The target is a lipid-binding protein from Lutibacter, or possibly one domain of it. The binding site is made mostly of loops, where aromatic side chains sit among acidic ones.

Target sequence: MKYIKLLILGLLLVTACSPNEGYEDYPVEKLSLSEVASDWWVIALEPDGVTPAFGGDYVLVTTYNTGDNDGKTMFIDDHQNFFEFKTKIDVNLSDKTFTGKDNVELYYDGEILLSNGSITKSSYITTSGTAMDEIYFEAEFDWYAGTTFIFKGHKRSGFLQDENPNY

The starting design was a 68-residue minibinder: GEEMILRIKPKNKEGLSEEEIREKVRRYVRKIVKVEYGKPLPFEFEITEEPEIEDGKLVVDVRVRLLN

Predicted starting complex, target first:
């Protein structure tokens, strides 16, 4: 009788460690963020959408969770690799669109007007021939007022041929 | 060296001292030079007009000279 009660308590402790419970209280919306949270290789284009701007090299940009845990707010951030911008975006997961949340540029305590963001599944063929998700957005910088640049690119594939793509 | 004339419109943060404004401008100029030339280059700069506030932004006119 005593050992049976102890075994039942021990079994309850074992079952409380479910392998399906990942990291704390991820809502369904957070799990869906994996399609939006990534590294991206992007190129800046003039407003015509075709002429390369600022030398035309691809720059690595990252979208990631802000820690607000609201299921829609993310950072978009170039890690000061080139343009030196970091700002919050509001993401609509139902159609994978996004826009600037408060237009605060966080590295300079300045402004970036980010608009018309979208992610399109498997619509960008990388150098390796891999179909990756495409990212698109528009941005006007407070250090280049009056011009809205177009940013286009693809999700980072992980293949060496696709690292630092200068098409 | 080469010179550039810039107008930058950073967000106006209430309570910035003249030195804080100058350091803010220096950071912007450093970025602009890097972006325009594809690499960081040494420079000096001068704020050519008294900075003004326009629509909640600080408007700064800057002359930049690259150092060779």
């Amino acid at each position: 009788m005593k050992y049976i009660k102890l075994l039942i308590l021990g079994l309850l402790l074992v079952t409380a460690c479910s392998p399906n419970e990942g990291y704390e209280d991820y809502p369904v919306e957070k799990l869906s963020l994996s399609e939006v949270a990534s590294d991206w290789w992007v190129i800046a284009l003039e407003p015509d959408g075709v002429t390369p701007a600022f030398g035309g090299d691809y720059v690595l940009v990252t979208t990631y969770n802000t820690g607000d845990n609201d299921g829609k707010t993310m950072f978009i951030d170039d890690h000061q690799n080139f343009f030196e911008f970091k700002t919050k975006i509001d993401v609509n997961l139902s159609d994978k669109t996004f826009t600037g949340k408060d237009n605060v540029e966080l590295y300079y305590d300045g402004e970036i007007l980010l608009s018309n963001g979208s992610i399109t599944k498997s619509s960008y063929i990388t150098t390796s021939g891999t179909a990756m998700d495409e990212i698109y957005f528009e941005a006007e910088f407070d250090w280049y007022a009056g011009t809205t640049f177009i940013f286009k690119g693809h999700k980072r594939s992980g293949f060496l041929q696709d690292e630092n793509p200068n098409y | 060296g080469e010179e550039m004339i810039l107008r930058i419109k950073p967000k106006n943060k209430e309570g910035l001292s003249e030195e804080e404004i100058r350091e803010k401008v220096r950071r912007y100029v450093r970025k602009i030079v890097k972006v325009e030339y594809g690499k960081p280059l040494p420079f000096e700069f001068e704020i050519t007009e008294e900075p003004e506030i326009e629509d909640g932004k600080l408007v700064v006119d800057v002359r930049v000279r690259l150092l060779n």

The binder laid its first helix across target Phe54, Phe82, Tyr108 and Trp143, while its lysines paired with target Glu84, Asp109 and Glu111. Each mutant was made from the best design so far, called the parent sequence. All structures and outcomes here are computed predictions, untested by experiment.

## Mutant 1

Lys9Tyr + Lys11Asn + Tyr28His changed the binder's loop and helix. Lys9 had made a backbone hydrogen bond with target Asp142, and Lys11 had rested against target Gly110. Tyr28 had touched target Tyr108 and Trp143 and hydrogen-bonded to Asp142.

Compared with the parent sequence, this binder showed a large loss of predicted affinity. It had no reliable docking position, so no single edit could be blamed.

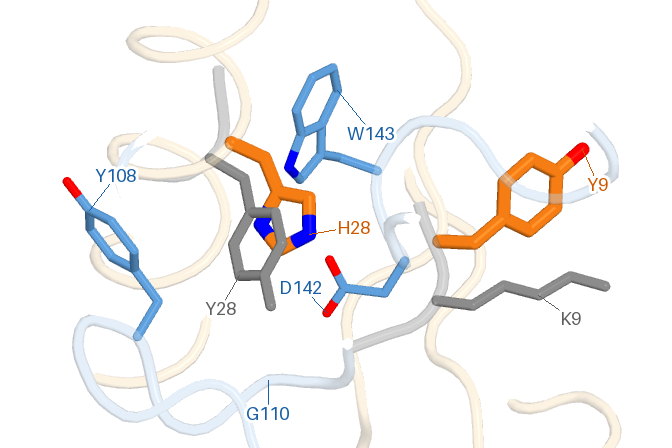
Tyr28His and Lys9Tyr near target Tyr108, Asp142 and Trp143, with old side chains gray, new ones orange and target residues blue. Here and below, any dashes link polar atoms that lie close in one sampled model; the description keeps to bonds found in a majority of the models.

## Mutant 2

Lys9Leu + Val35Leu replaced the same loop lysine and a helix valine that sat against target Phe54, Phe82 and Trp143.

When binding was modelled, the result was a gain, and this became the parent sequence. Leu35 touched target Phe82, Phe83 and Trp143, while Leu9 made no lasting contact. The longer side chain at 35 may have filled the aromatic patch better, though the edits were not separated.

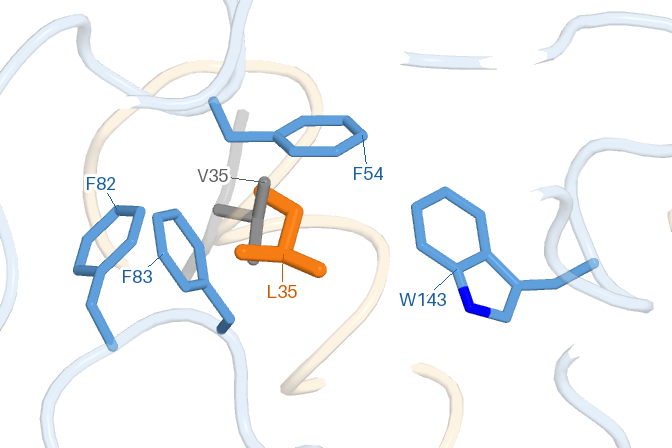
Val35Leu beside target Phe54, Phe82, Phe83 and Trp143.

## Mutant 3

Leu9Phe + Lys11Gly altered the binder's loop, where Leu9 had no regular partner and Lys11 only grazed target Asp109.

The variant lost much of its predicted affinity. Phe9 brushed target Asp142, and Gly11 brushed target residues 108 to 110. Such faint contacts explain little, although glycine may have loosened the loop.

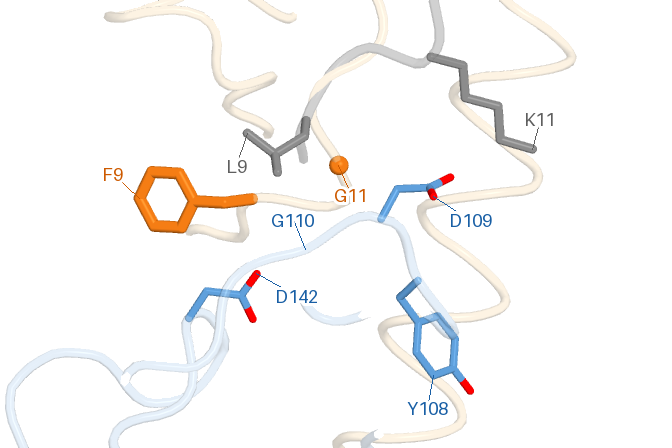
Lys11Gly and Leu9Phe near target Tyr108, Asp109 and Asp142, with the old binder laid onto the new pose.

## Mutant 4

Lys34Tyr + Leu35Asp changed neighbors on the helix. Lys34 had formed a salt bridge with target Glu84 and a hydrogen bond to the Phe82 backbone, and Leu35 had occupied the aromatic patch.

I'd call this pair a heavy loser for predicted binding. No trustworthy complex emerged. Removing a salt bridge while pushing a negative charge among aromatic rings was probably costly.

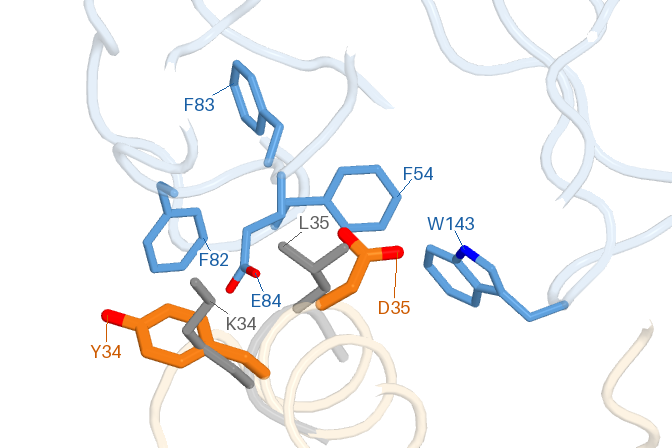
Leu35Asp and Lys34Tyr laid onto the earlier pose, near target Phe82, Glu84 and Trp143.

## Mutant 5

Ile32Ala + Lys57Glu replaced a helix residue touching target Trp143 and a strand lysine paired with target Glu111.

For this variant, predicted affinity fell steeply, and its placement was uncertain. Alanine offers less hydrophobic surface, and a glutamate could repel target Glu111. Either might have mattered.

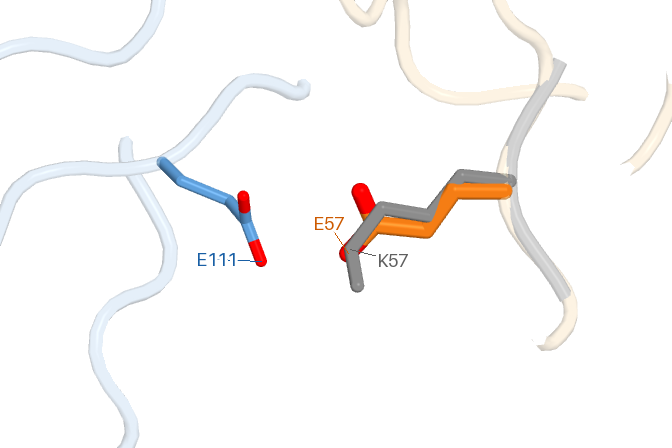
Lys57Glu laid onto the earlier pose, beside target Glu111.

## Mutant 6

Leu9Glu + Leu35Asp swapped two leucines for acids. Leu9 had no lasting target contact, whereas Leu35 lay against target Phe82, Phe83 and Trp143.

Against the parent sequence, this binder showed a large drop in computed affinity and no dependable pose. As in mutant 4, the cost of burying Asp35 was a likely cause, though extra negative charge near an acidic site could also have hurt.

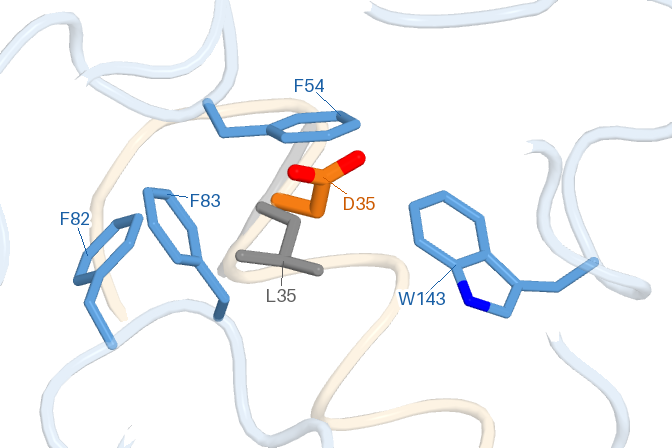
Leu35Asp laid onto the earlier pose, among target Phe54, Phe82, Phe83 and Trp143.

## Mutant 7

Lys24Asn + Tyr28Leu edited the helix. Lys24 had skimmed target Asp109, and Tyr28 had contacted target Tyr108, Asp142 and Trp143.

The predicted result for binding was a large loss, with no convincing arrangement of the chains. Leucine cannot hydrogen-bond through its side chain, which may have mattered at 28, but its effect was not isolated.

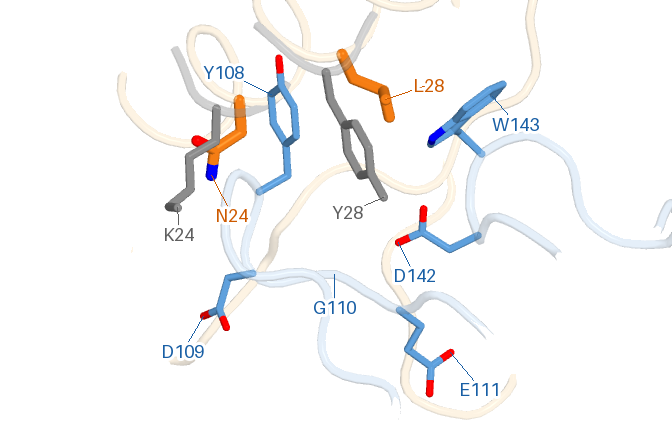
Tyr28Leu and Lys24Asn near target Tyr108, Asp109, Asp142 and Trp143.

## Mutant 8

Ile5Leu + Leu9Phe + Arg27Phe changed two binder residues without regular target partners and a helix arginine that leaned on target Tyr108.

The variant lost a great deal of modelled affinity and could not be placed reliably. Arginine plausibly suited this acidic surface better, although Phe9 had also appeared in the loss of mutant 3.

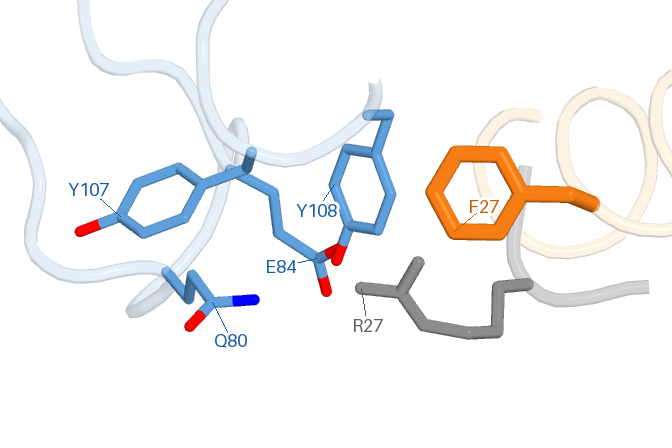
Arg27Phe near target Glu84, Tyr107 and Tyr108.

## Mutant 9

Leu9Met + Lys24Leu involved residues on the fringe: Leu9 had no stable contact, and Lys24 just reached target Asp109.

I'd rate this pair a big loser for expected binding. Met9 grazed target Asp142, Leu24 found no partner, and binder Lys13 gained hydrogen bonds to the backbone of target Tyr108 and Asp109. These contacts do not account for the loss.

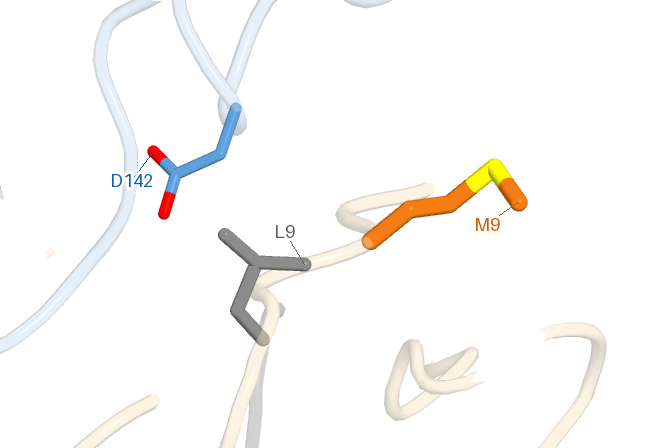
Leu9Met near target Asp142, with the old binder laid onto the new pose.

## Mutant 10

Arg27Ile + Lys34Asn removed two positive charges from the helix. Arg27 had touched target Tyr108, and Lys34 had engaged target Phe82 and Glu84.

Predicted affinity fell sharply relative to the parent sequence. Ile27 still touched target Tyr108, and Asn34 kept the Phe82 contacts, but the salt bridge to Glu84 was gone. The binder shifted, also losing the bridge from its Lys57 to target Glu111. The charges may have helped hold it in register.

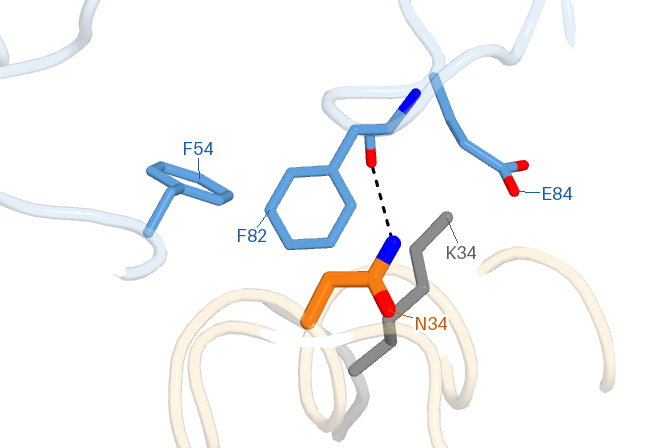
Lys34Asn beside target Phe54, Phe82 and Glu84.

## Mutant 11

Arg27Leu + Ile32Arg + Leu35Gln reworked the helix face. Arg27 had met target Tyr108, while Ile32 and Leu35 had both rested on target Trp143.

The binder carrying these edits showed a large predicted loss of affinity, and its position was unresolved. Polar side chains at 32 and 35 probably fitted the aromatic patch poorly.

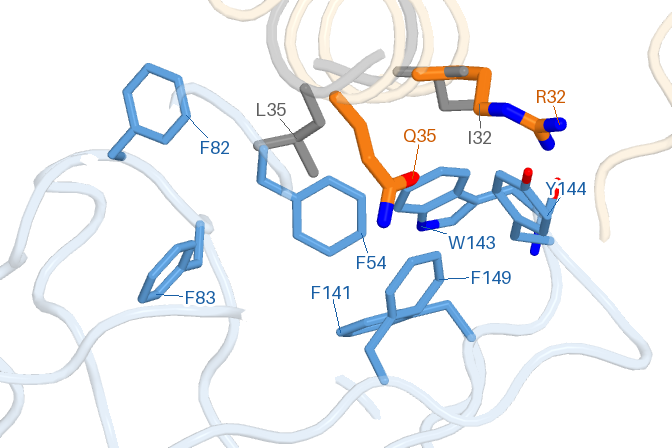
Leu35Gln and Ile32Arg laid onto the earlier pose, near target Phe54, Phe82, Trp143 and Tyr144.

## Mutant 12

Pro42Asp + Ile53Val changed a binder loop and its third strand, at positions with no persistent target contact.

Computed binding came out as a gain, making this the parent sequence. Neither new residue engaged the target, but binder Lys13 now touched target Asp109, and Lys24 regained a hydrogen bond to the target's Tyr108 backbone. Any benefit was presumably indirect, perhaps through the binder's fold.

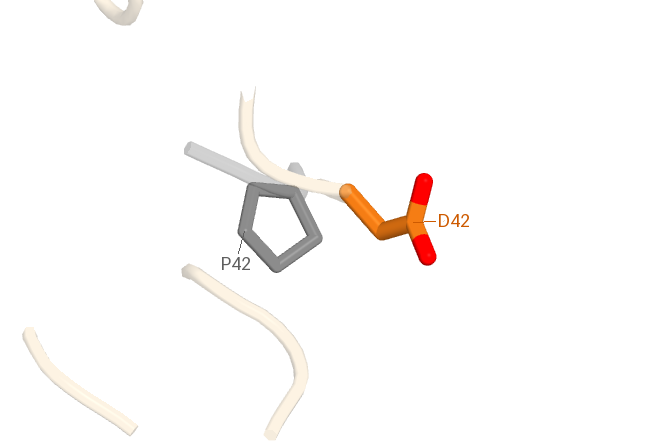
Pro42Asp, with no target residue close enough to be drawn.

## Mutant 13

Leu9Lys + Tyr28Ser + Lys31His altered residues that all touched the target. Leu9 now contacted target Asp142 and Ala145, Tyr28 met Tyr108, Asp142 and Trp143, and Lys31 lay against Glu84, Tyr108 and Trp143.

The variant lost substantial predicted affinity. Lys9 made a backbone hydrogen bond with target Ala145, Ser28 bonded to the target's Trp143 backbone, and His31 kept the lysine's partners. These reasonable contacts left the loss unexplained.

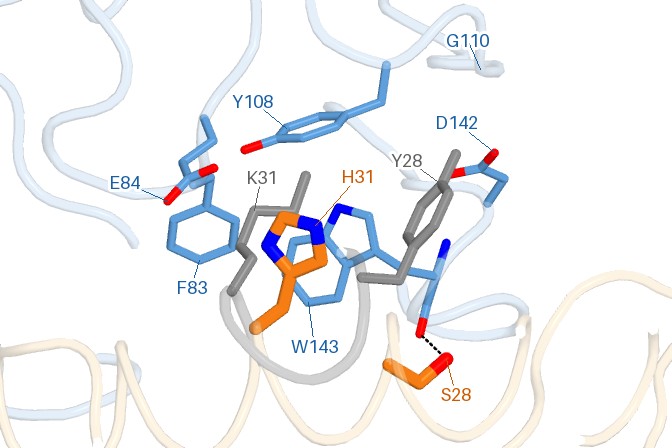
Lys31His and Tyr28Ser near target Glu84, Tyr108, Asp142 and Trp143.

## Mutant 14

Leu9Lys + Lys31His repeated two of those edits while keeping Tyr28. Again, Leu9 had touched target Asp142 and Ala145, and Lys31 had touched Glu84, Tyr108 and Trp143.

I'd call this a major loser for predicted binding too. Lys9 had no lasting contact, and His31 no longer reached target Tyr108. The loss evidently did not require Ser28.

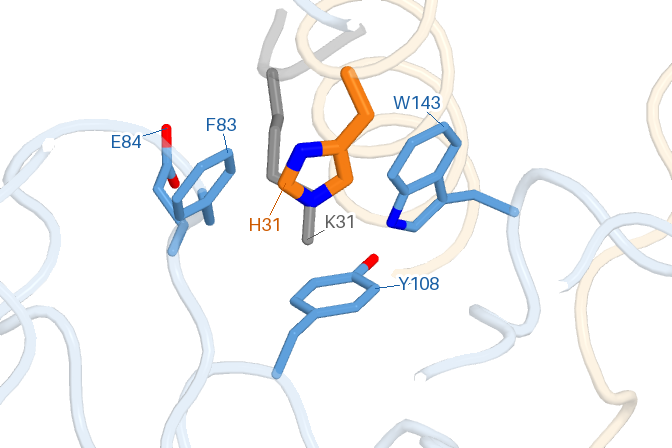
Lys31His beside target Phe83, Glu84, Tyr108 and Trp143.

## Mutant 15

Lys24Ala + Tyr28Ser + Lys31His combined mutant 13's helix edits with removal of Lys24, which had hydrogen-bonded to the target's Tyr108 backbone. Tyr28 and Lys31 had both touched target Tyr108 and Trp143.

Predicted affinity rose, and this became the parent sequence. Ala24 had no regular partner, Ser28 bonded to the target's Trp143 backbone, and His31 touched target Glu84, Tyr108 and Trp143. Binder Arg7 gained a backbone hydrogen bond with target Ala145, and Leu9 settled against Asp142. The contrast with mutant 13 pointed to keeping Leu9, introducing Ala24, or both.

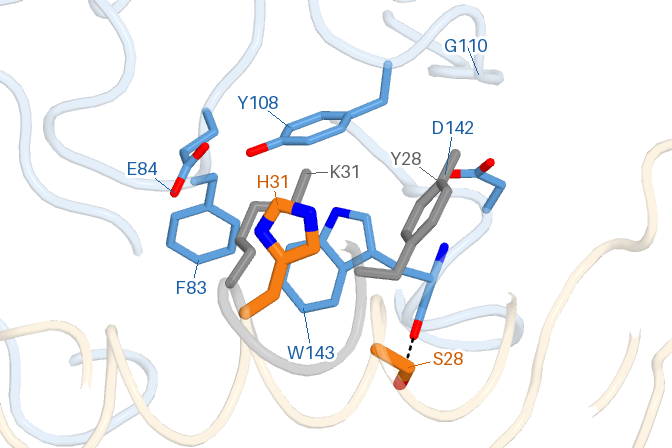
Lys31His and Tyr28Ser among target Glu84, Tyr108, Asp142 and Trp143.

## Mutant 16

Arg27Lys + Arg30Glu + His31Lys changed three helix residues that touched target Tyr108. Arg27 now also formed a salt bridge with target Asp142, as Arg30 did with Glu84, and His31 lay against Glu84 and Trp143.

In comparison to the parent sequence, this binder showed a loss of predicted affinity. Lys27 and Glu30 made no sustained contact. Lys31 paired with target Glu84, but that apparently did not make up for the arginines' interactions.

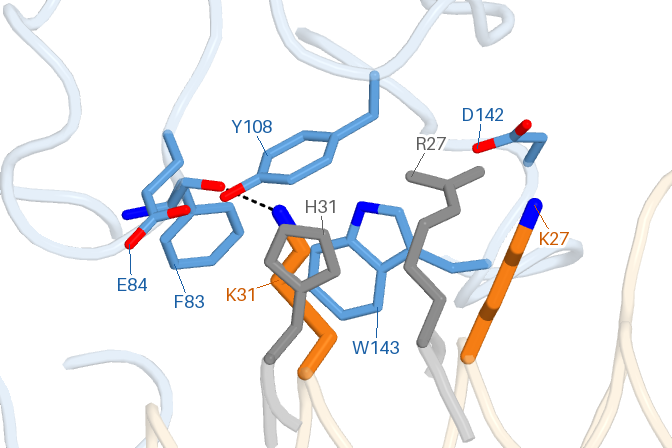
His31Lys and Arg27Lys near target Glu84, Tyr108, Asp142 and Trp143.

## Mutant 17

His31Lys + Leu35Val restored two starting residues. His31 had touched target Glu84, Tyr108 and Trp143, and Leu35 had spanned Phe54, Phe82, Phe83 and Trp143.

Modelled binding came out far below the parent sequence. Lys31 hydrogen-bonded to the target's Glu84 backbone and kept both aromatic partners. Val35 no longer reached target Trp143, and binder Ile32 lost touch with Phe54, suggesting a looser hydrophobic fit.

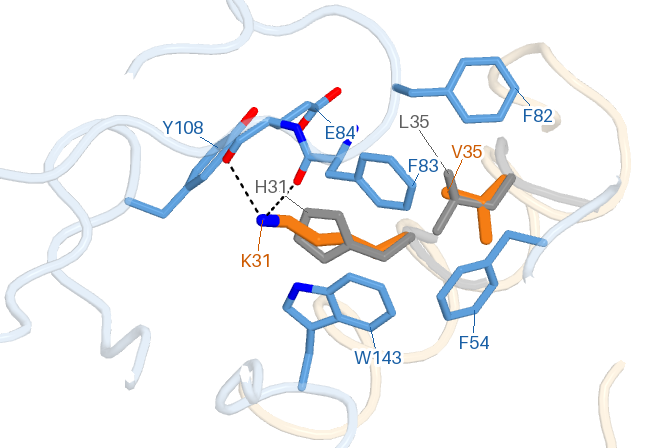
Leu35Val and His31Lys near target Phe54, Phe82, Glu84 and Trp143.

## Mutant 18

Leu9Lys + His31Lys replaced the loop leucine lying against target Asp142 and Ala145, and the histidine touching target Glu84, Tyr108 and Trp143.

The variant lost predicted affinity by a wide margin. Lys9 kept the backbone bond to target Asp142, but Lys31 missed Tyr108. The salt bridges from binder Arg27 and Arg30 disappeared, as did Ser28's hydrogen bond, so the edits seem to have unsettled their neighbors.

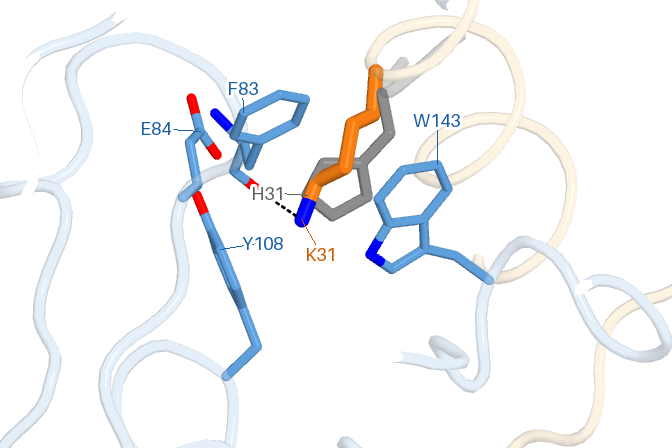
His31Lys beside target Phe83, Glu84, Tyr108 and Trp143.

## The final design

Mutant 15 was the best overall, with a confidently modelled interface and far better predicted binding than the start. It carried Lys9Leu + Lys24Ala + Tyr28Ser + Lys31His + Val35Leu + Pro42Asp + Ile53Val.

Final sequence: GEEMILRILPKNKEGLSEEEIREAVRRSVRHIVKLEYGKPLDFEFEITEEPEVEDGKLVVDVRVRLLN

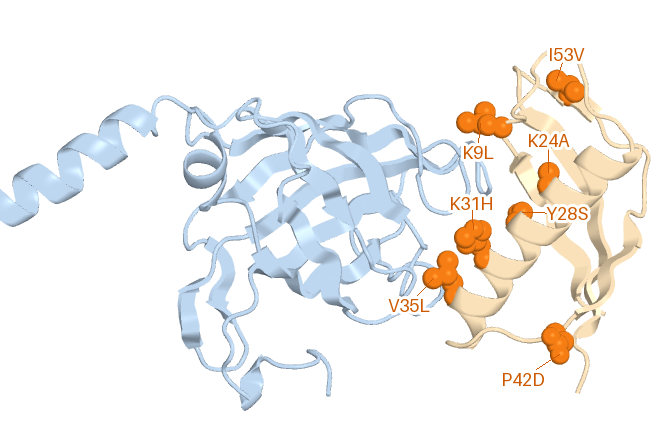
The final complex, with the target pale blue, the binder pale orange and side chains that differ from the start as orange spheres.

## What this target wants

Because edits always came in groups, each position's role is an inference. The predictions favor a helix with hydrophobic side chains on the target's aromatic patch: Leu35 against target Phe54, Phe82, Phe83 and Trp143, and Ile32 against Phe54 and Tyr144. Beside them, they favor positive residues, with binder Arg27 reaching target Asp142, and Arg30 and Lys34 reaching Glu84.

Binder Ser28, bonded to the target's Trp143 backbone, and His31, against Tyr108 and Trp143, were favored only in the company of Leu9 and Ala24. At the edge, binder Arg7 and Leu9 supplied backbone hydrogen bonds to target Ala145 and Asp142, and Lys11 paired with Asp109.

The predictions argue against polar or smaller residues at binder positions 32 and 35, against stripping positive charge from 27, 30 and 34, and against adding acids facing the target's own. They also favor keeping Leu9, since every mutant that replaced it lost predicted affinity.